# Minibinder changes against a Thermosporothrix peroxiredoxin

The target was a peroxiredoxin from Thermosporothrix.

Target sequence: MANEISVHATLDGKMRFQAETGSGFTLSMDAAPESGGENSAPRPTEVMLASLAGCTGITLVSILRKQRQEITSYELHLRSERTSAPGTYTTITVEHVLSGPTLTLARVERALELAEQHCTVGILLGKALEIKHTVRLVEHA

Starting minibinder: GLSAKEIIEALKNGEDVDYTPLLAAIIMGEEEALNMSLEDLEELYKYVKDEDDKEMIKYVIEDKKKYLAQ

This is the structural model for those sequences.
């Protein structure tokens, strides 16, 4: 029954869009000044990376917690570079930086492999470009 | 892909089968995996060799037992 997602977006500036999600939240996007925008909100491509970070991160957290792992801290760092011609993205790198009392690299890497089977955003993007994941465990303070 | 029973049978026969999609479905509680019996889960646990994967399956079995006891 709730298999549909929706977004309603409205131009509310020079090139700025405000998007209302079916889940009841808003976010904005804008273009760079050199492209005619006002730099008043993230670029659509940055929102693409944020969407991947959210989808991957939420799924990984869910799996690790079902594994009875405690996560003390978790950051994701995503990067992608545009090719010159045609201007497109061919690779996204995702660095997962985690700490937790019983986390091991092997546990996190396996959980991430499982997350990749379930993260819809990553699955869709992965049909068009390469997504490379790395994991770095850090000591909690 | 292969069904849960087909994967379990392959593991029993010592075949090198990719069970990662099934394990992901089990961990995430997807509809097909939710219908696996305790017997199927315990068989999967018995024949999966990777210690981290076995631990994940163990916790799923524990959660299902708690649910069925309600």
């Amino acid at each position: 029954m709730a298999n549909e997602i929706s977004v309603h977006a409205t131009l509310d500036g020079k090139m700025r869009f405000q998007a209302e999600t079916g889940s009841g939240f808003t976010l904005s996007m804008d273009a760079a000044p050199e492209s005619g925008g006002e730099n008043s909100a993230p670029r659509p491509t940055e929102v693409m990376l944020a969407s991947l970070a959210g989808c991957t991160g939420i799924t990984l957290v869910s799996i690790l917690r079902k594994q009875r792992q405690e996560i003390t801290s978790y950051e994701l760092h995503l990067r992608s570079e545009r090719t010159s011609a045609p201007g497109t993205y061919t690779t996204i790198t995702v660095e997962h930086v985690l700490s937790g009392p019983t986390l091991t690299l092997a546990r996190v890497e396996r959980a991430l492999e499982l997350a990749e089977q379930h993260c819809t955003v990553g699955i869709l993007l992965g049909k068009a470009l390469e997504i490379k994941h790395t994991v770095r465990l850090v000591e909690h303070a | 892909g292969l069904s849960a029973k087909e994967i379990i049978e392959a593991l029993k026969n010592g075949e090198d089968v990719d069970y990662t999609p099934l394990l992901a479905a089990i961990i995430m509680g997807e509809e097909e995996a939710l219908n696996m019996s305790l017997e199927d889960l315990e068989e999967l646990y018995k024949y999966v060799k990777d210690e981290d994967d076995k631990e994940m399956i163990k916790y799923v079995i524990e959660d299902k037992k708690k649910y069925l006891a309600q």

Every structure and binding outcome here was predicted by computation, and none was measured.

## Binder helices 2 and 5, opposite target I63 and R107

The first candidate carried D52N in binder helix 5, where D52 had formed a salt bridge with target R107. It was predicted to bind better than the starting design and became the template, the design on which further changes were made and against which they were judged. N52 only grazed target Q67, A106 and R107. With the binder's D53 and E55 close by, a neutral amide may have relieved crowding of negative charge.

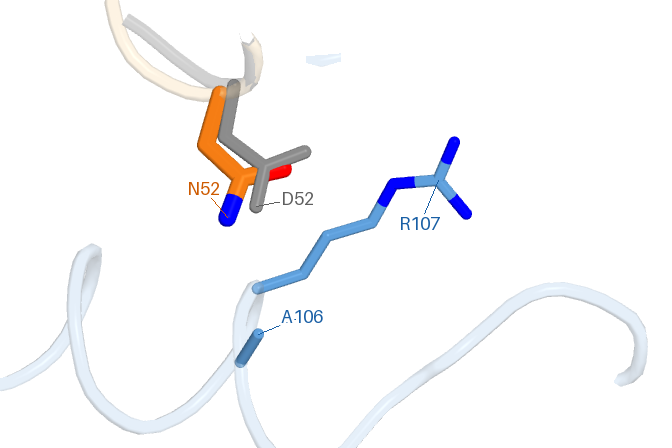
Binder D52N near target A106 and R107, with the old side chain in gray, the new one in orange and target residues in blue. These views use one predicted model apiece and draw its polar contacts as dashes; the discussion ignores those that don't recur across predictions.

P21K/I27V altered helix 2. P21 had brushed target Q117, while I27 had rested against target I63 and K66, with a backbone hydrogen bond to K66. This candidate was predicted to bind better, and both changes entered the template. K21 remained peripheral, and V27 kept the isoleucine's contacts while adding target L114. Valine may have fitted more snugly, or removing proline may have steadied the helix.

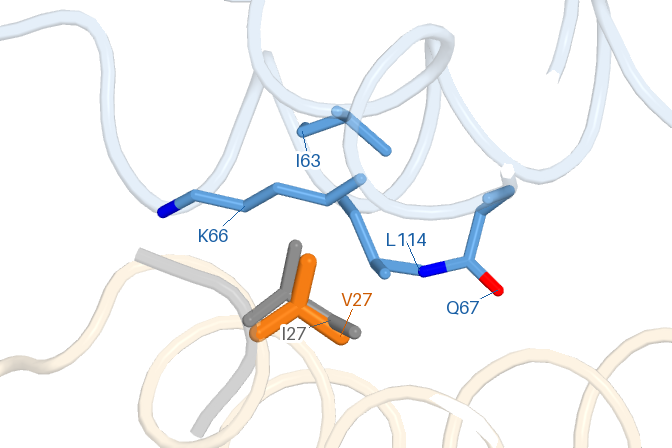
Binder I27V with target I63, K66, Q67 and L114.

Next came L23A/N52K. L23 had leaned on target L114, and N52 had skimmed target A106 and R107. The candidate was predicted to bind far worse, with no reliable placement on the target. Alanine probably left a nonpolar gap, and lysine would have brought positive charge toward R107, though either could have been responsible.

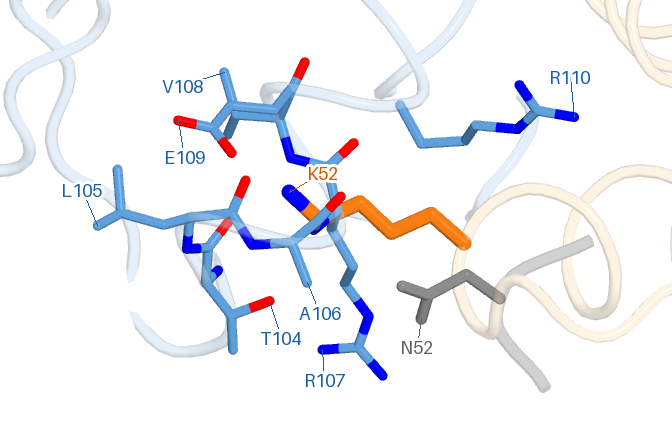
Binder N52K overlaid on the template's pose, near target A106, R107 and R110.

V27I/N52D restored the starting residues where V27 had met target I63, K66 and L114 and N52 had lain near target R107. The pair was predicted to bind worse. I27 lost L114, and D52 did not regain its salt bridge. The binder's E55 also lost its bridge to R107, E30 its packing with target H118, and M56 its contact with target A111. Since K21 was still present, the result supported valine and asparagine as a pair.

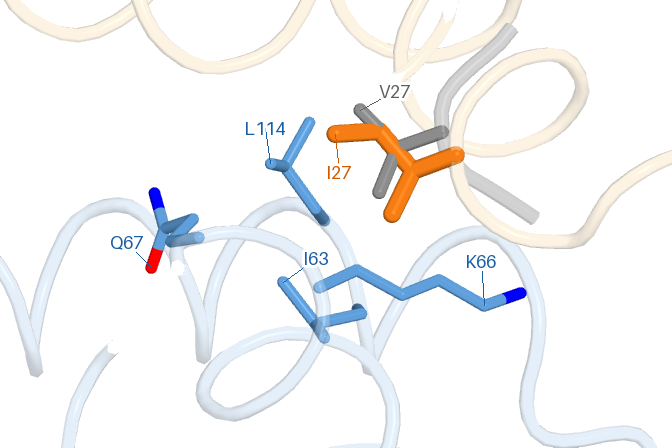
Binder V27I with target I63, K66, Q67 and L114.

## Around target R110 and L114

T20R/D53W replaced binder residues that faced target R110. T20 had hydrogen-bonded to it and lain against both it and target Q117, while D53 had made a salt bridge with it. The candidate was predicted to bind far worse, and its position on the target was uncertain. Exchanging an arginine's polar partners for a like charge and a bulky ring was the likely problem.

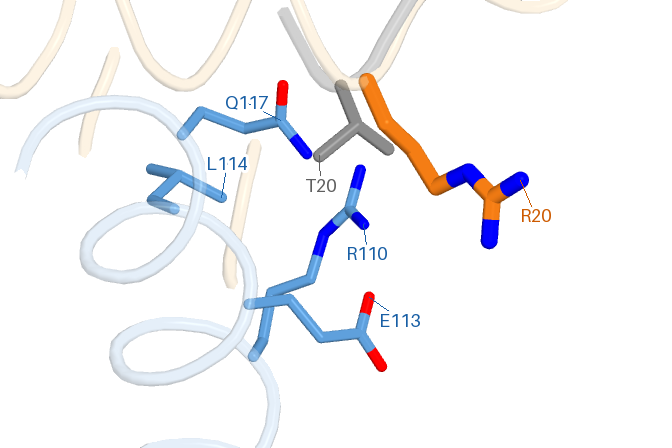
Binder T20R overlaid on the template's pose, with target R110, E113, L114 and Q117.

In V27A/E55L, the changes fell on the valine touching target I63, K66 and L114 and the glutamate paired with target R107. Binding was predicted to be far worse. A27 retained only I63, and L55 found no lasting partner. The binder's M56 left target R110 and A111 and, along with V60, met K66, while M28 reached target S62. Alanine seemed too small for the site, and leucine could not supply the lost charge.

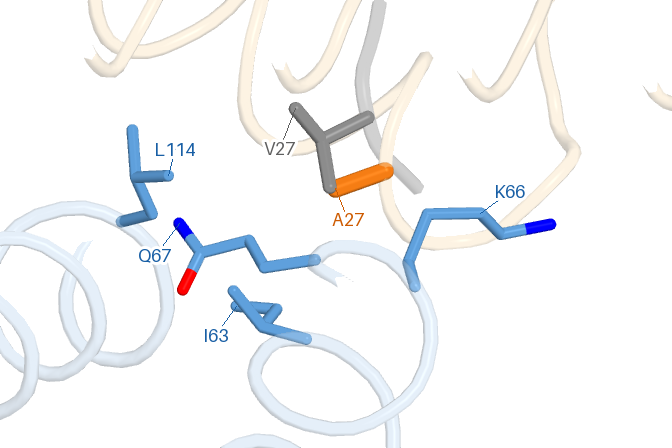
Binder V27A with target I63, K66, Q67 and L114.

L23Y/Y59R/D63E spanned both helices. L23 had contacted target L114, Y59 had lain along target Q67 and R68, and D63 had formed a salt bridge with R68. This combination was predicted to bind far worse and yielded no dependable arrangement of the complex. Arginine beside R68 may have been repelled, and tyrosine may have crowded L114. The effect of the longer acid could not be separated from these.

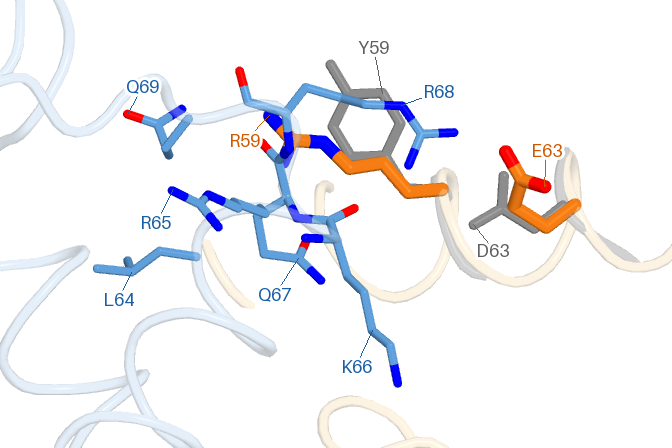
Binder Y59R and D63E overlaid on the template's pose, near target K66, Q67 and R68.

L23I alone changed the shape of the binder side chain resting on target L114. It was predicted to bind worse. I23 still touched L114, but the binder's V27 lost that contact, and M56 traded target R110 for I63. M28 gained target S62, and N52 gained R110. Branching nearer the backbone apparently disturbed the surrounding fit, even with size and hydrophobicity unchanged.

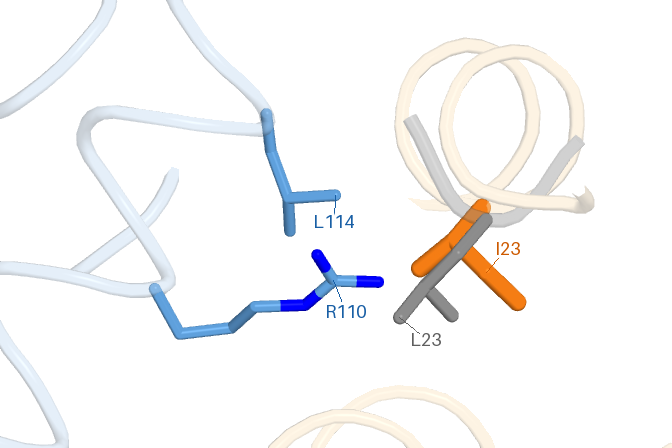
Binder L23I with target R110 and L114.

## The flanks at target R68 and H118

E62Q neutralized a helix 5 glutamate that had formed a salt bridge with target R68. The candidate was predicted to bind about as well as the template, which kept E62. Q62 made only glancing contact with R68. The bridge seemed dispensable, perhaps because the binder's D63 could also pair with that arginine.

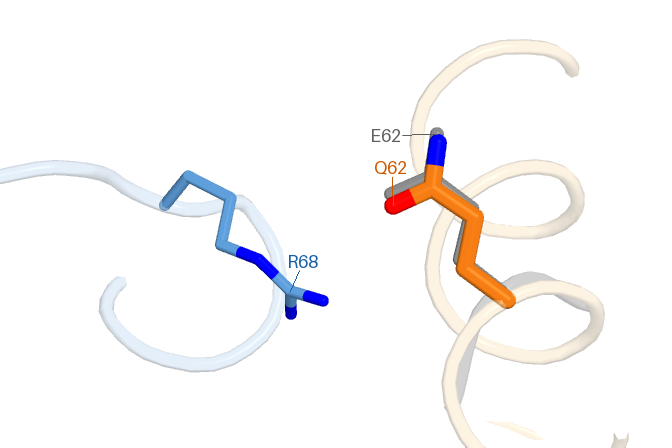
Binder E62Q beside target R68.

E30R/E55Y followed. E30, in helix 3, had hydrogen-bonded to and rested against target H118, and E55 had paired with target R107. The candidate was predicted to bind far worse. R30 held no steady contact, and Y55 merely brushed target Q67 and Q69. Losing acidic partners at separate parts of this arginine-rich surface probably explained the drop.

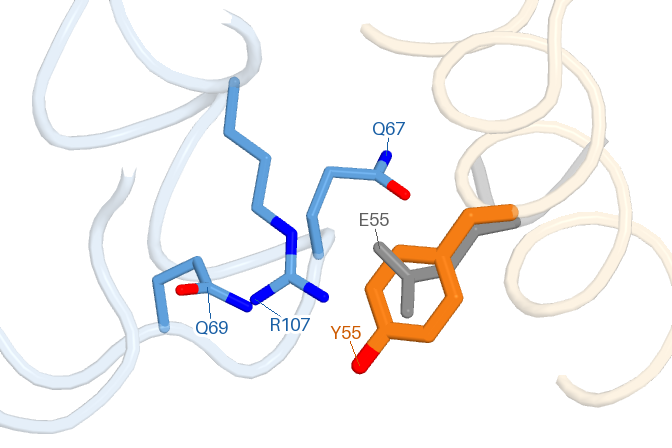
Binder E55Y with target Q67, Q69 and R107.

A25R/I26V changed helix 2 residues that had made no consistent contact with the target. The pair was predicted to bind better and was carried into the template. R25 just reached target H118, V26 stayed off the interface, and the binder's M28 gained target S62. These small differences did not clearly explain the gain, although a subtle shift of the helix was possible.

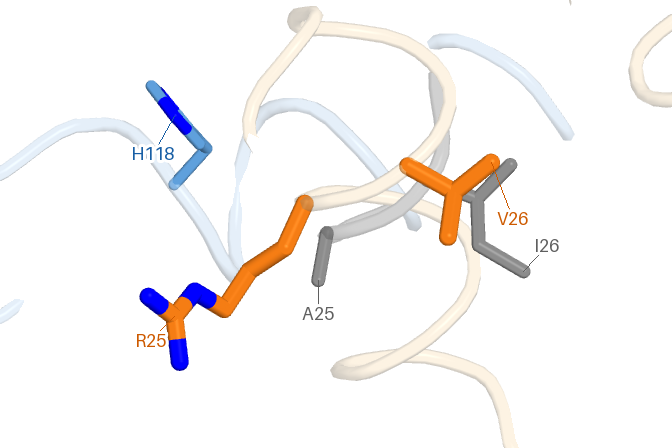
Binder A25R and I26V near target H118.

K21Q/E62D replaced the lysine skimming target Q117 and shortened the acid bridged to target R68. Binding was predicted to be worse. Q21 and D62 each only grazed those partners, and the binder's V27 lost its backbone hydrogen bond to target K66. Because E62Q had given up the same bridge without evident cost, the cause may have been the change at 21 or aspartate's poorer fit to a helix.

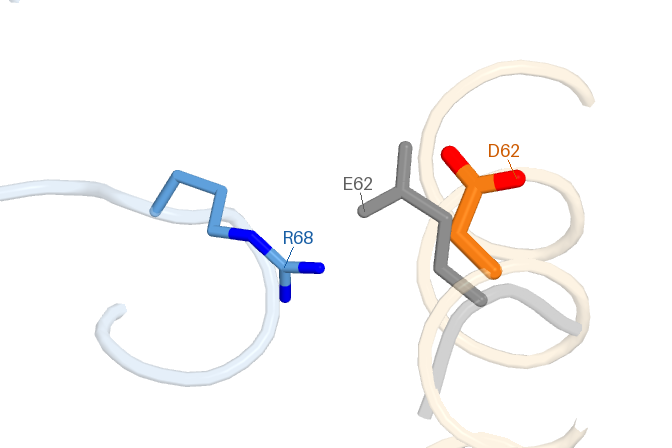
Binder E62D beside target R68.

## The binder's framework and the edge near target Q117

M36L/L44Y involved a loop residue and a helix 4 residue of the binder, neither in steady contact with the target. It was predicted to bind far worse. The new side chains also stayed clear of the target, yet the binder's T20 lost its hydrogen bond to target R110 and its contact with Q117. A24 moved from target L114 to Q117, and N52 met R110. Altered packing within the binder may have displaced helix 2.

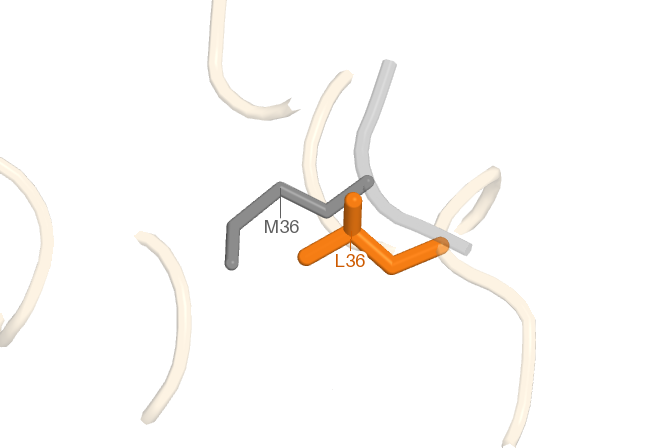
Binder M36L, with no target residue close enough to be drawn.

In T20Y/R25Q, the old threonine had hydrogen-bonded to target R110 and touched Q117, and the old arginine had lightly met target H118. This candidate was predicted to bind far worse. Y20 kept the threonine's interactions and added packing against R110, while Q25 had no stable partner. The contacts did not account for so large a loss.

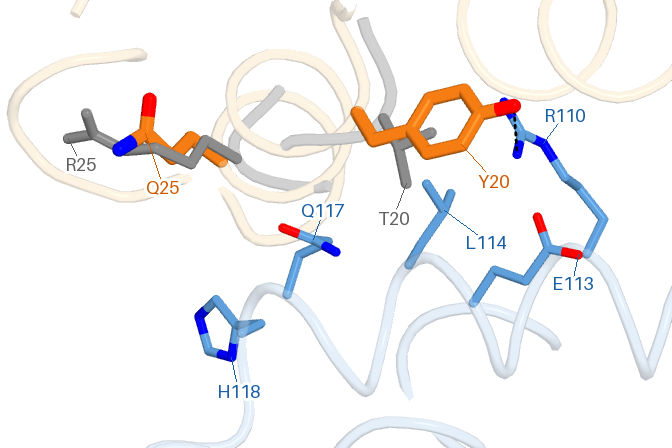
Binder T20Y and R25Q with target R110, E113, L114, Q117 and H118.

E31S/K58F/V60A changed residues in binder helices 3 and 5 that had no lasting target partners. The candidate was predicted to bind better and became the template. None of the new residues engaged the target, and the binder's V27 lost its backbone hydrogen bond to target K66. Contacts offered no explanation, so any benefit may have come through the binder's own fold.

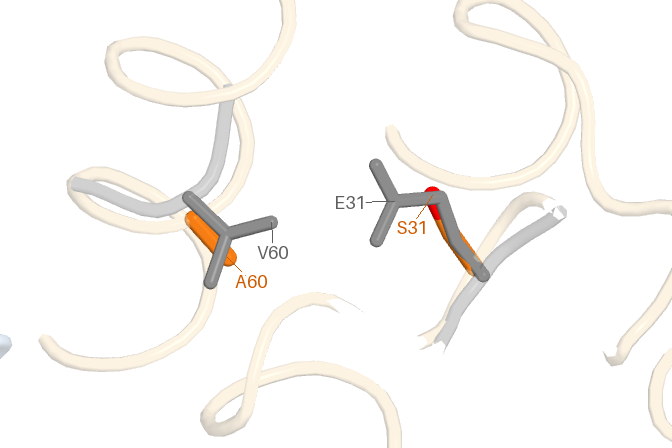
Binder E31S and V60A, with no target residue near enough to be shown.

## The target surface from L114 to Q67

L23F put an aromatic ring in place of the leucine against target L114. It was predicted to bind worse. F23 kept that contact, and the binder's N52 gained a hydrogen bond to the backbone of target A106. However, the hydrogen bonds from binder T20 to target R110 and from binder E55 to target Q67 disappeared, as did V27's packing with target K66. As with isoleucine, a different shape seemed to unsettle the neighbors.

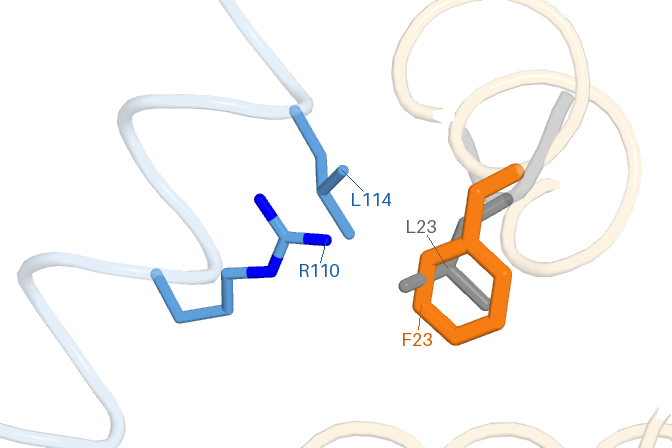
Binder L23F with target R110 and L114.

Y19W/E30D/Y59W enlarged the aromatic residues and shortened an acid. Y19, in a loop, had grazed target R110, E30 had hydrogen-bonded to target H118, and Y59 had lain against target Q67 and R68. The set was predicted to bind worse. The tryptophans kept the tyrosines' contacts, but D30 lost H118, probably for lack of reach. The binder's N52 and E55 lost hydrogen bonds to Q67, and M28 left target S62. New contacts of T20 with target E113 and A24 with target Q117 evidently did not compensate.

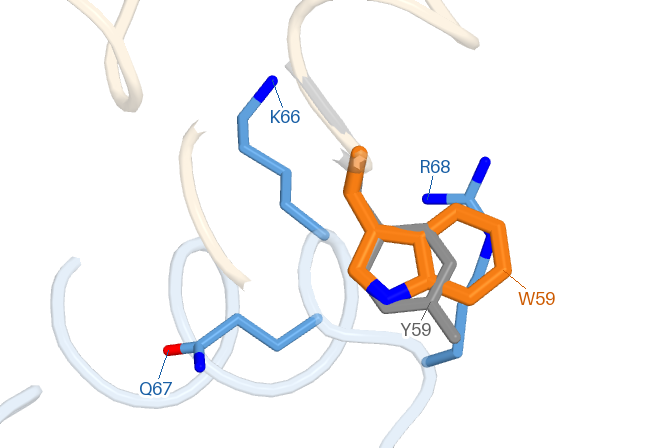
Binder Y59W with target K66, Q67 and R68.

N52H/E55I/E62F replaced polar residues along helix 5. N52 and E55 had hydrogen-bonded to target Q67, and E55 and E62 had formed salt bridges with target R107 and R68, respectively. The candidate was predicted to bind far worse, and no trustworthy binding position emerged. Rings and a nonpolar branch were probably poor partners for this polar, positively charged stretch.

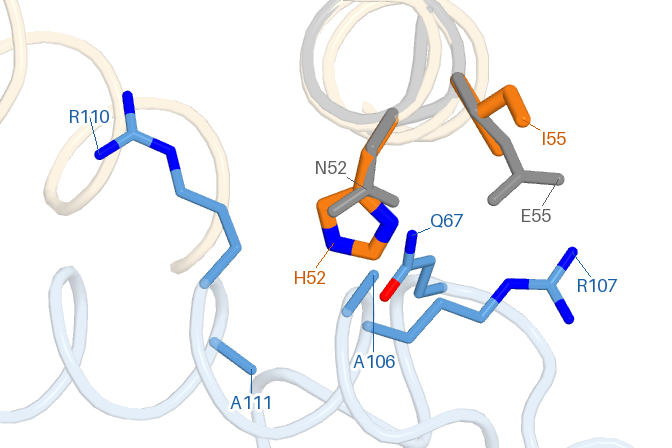
Binder E55I and N52H overlaid on the template's pose, with target Q67, A106, R107, R110 and A111.

## The interface as a whole

The best design carried P21K/A25R/I26V/I27V/E31S/D52N/K58F/V60A. It was predicted to bind far better than the starting design, with a confidently modelled interface.

Final minibinder: GLSAKEIIEALKNGEDVDYTKLLARVVMGESEALNMSLEDLEELYKYVKDENDKEMIFYAIEDKKKYLAQ

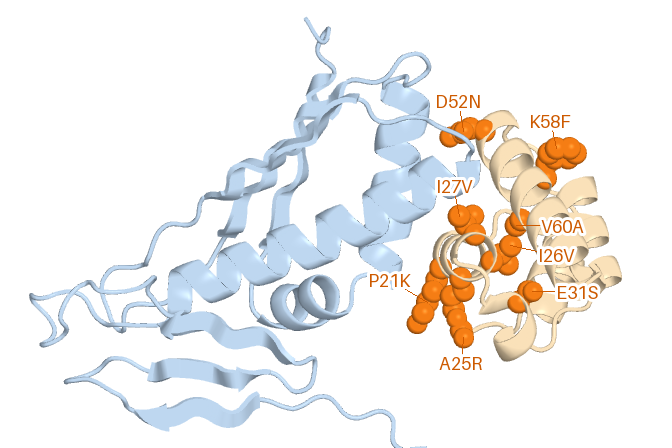
The final complex, with the target in pale blue, the binder in pale orange and side chains that differ from the start as orange spheres.

The predictions favored closely fitted nonpolar side chains over target I63 and L114, supplied by binder L23, A24, V27, M28 and M56. Leucine at 23 did better than isoleucine or phenylalanine, the clearest evidence that shape mattered. Valine was favored at 27, though it was only compared alongside other changes.

Around that patch, the predictions favored polar and acidic partners: binder T20 and D53 for target R110, E55 for target R107 and Q67, and the long acid E30 for target H118. Binder Y59 and D63 met target R68, while E62's charge appeared optional. At binder position 52, neutral asparagine, which ended up hydrogen-bonded to target Q67, was preferred to aspartate despite the lost salt bridge.

The predictions argued against positive charges facing the target's arginines, bulky replacements for T20, and nonpolar or aromatic replacements for E55, although all of this evidence came from combined changes. Changes away from the interface moved predicted binding in both directions, so the binder's supporting framework deserved as much care as its contact residues.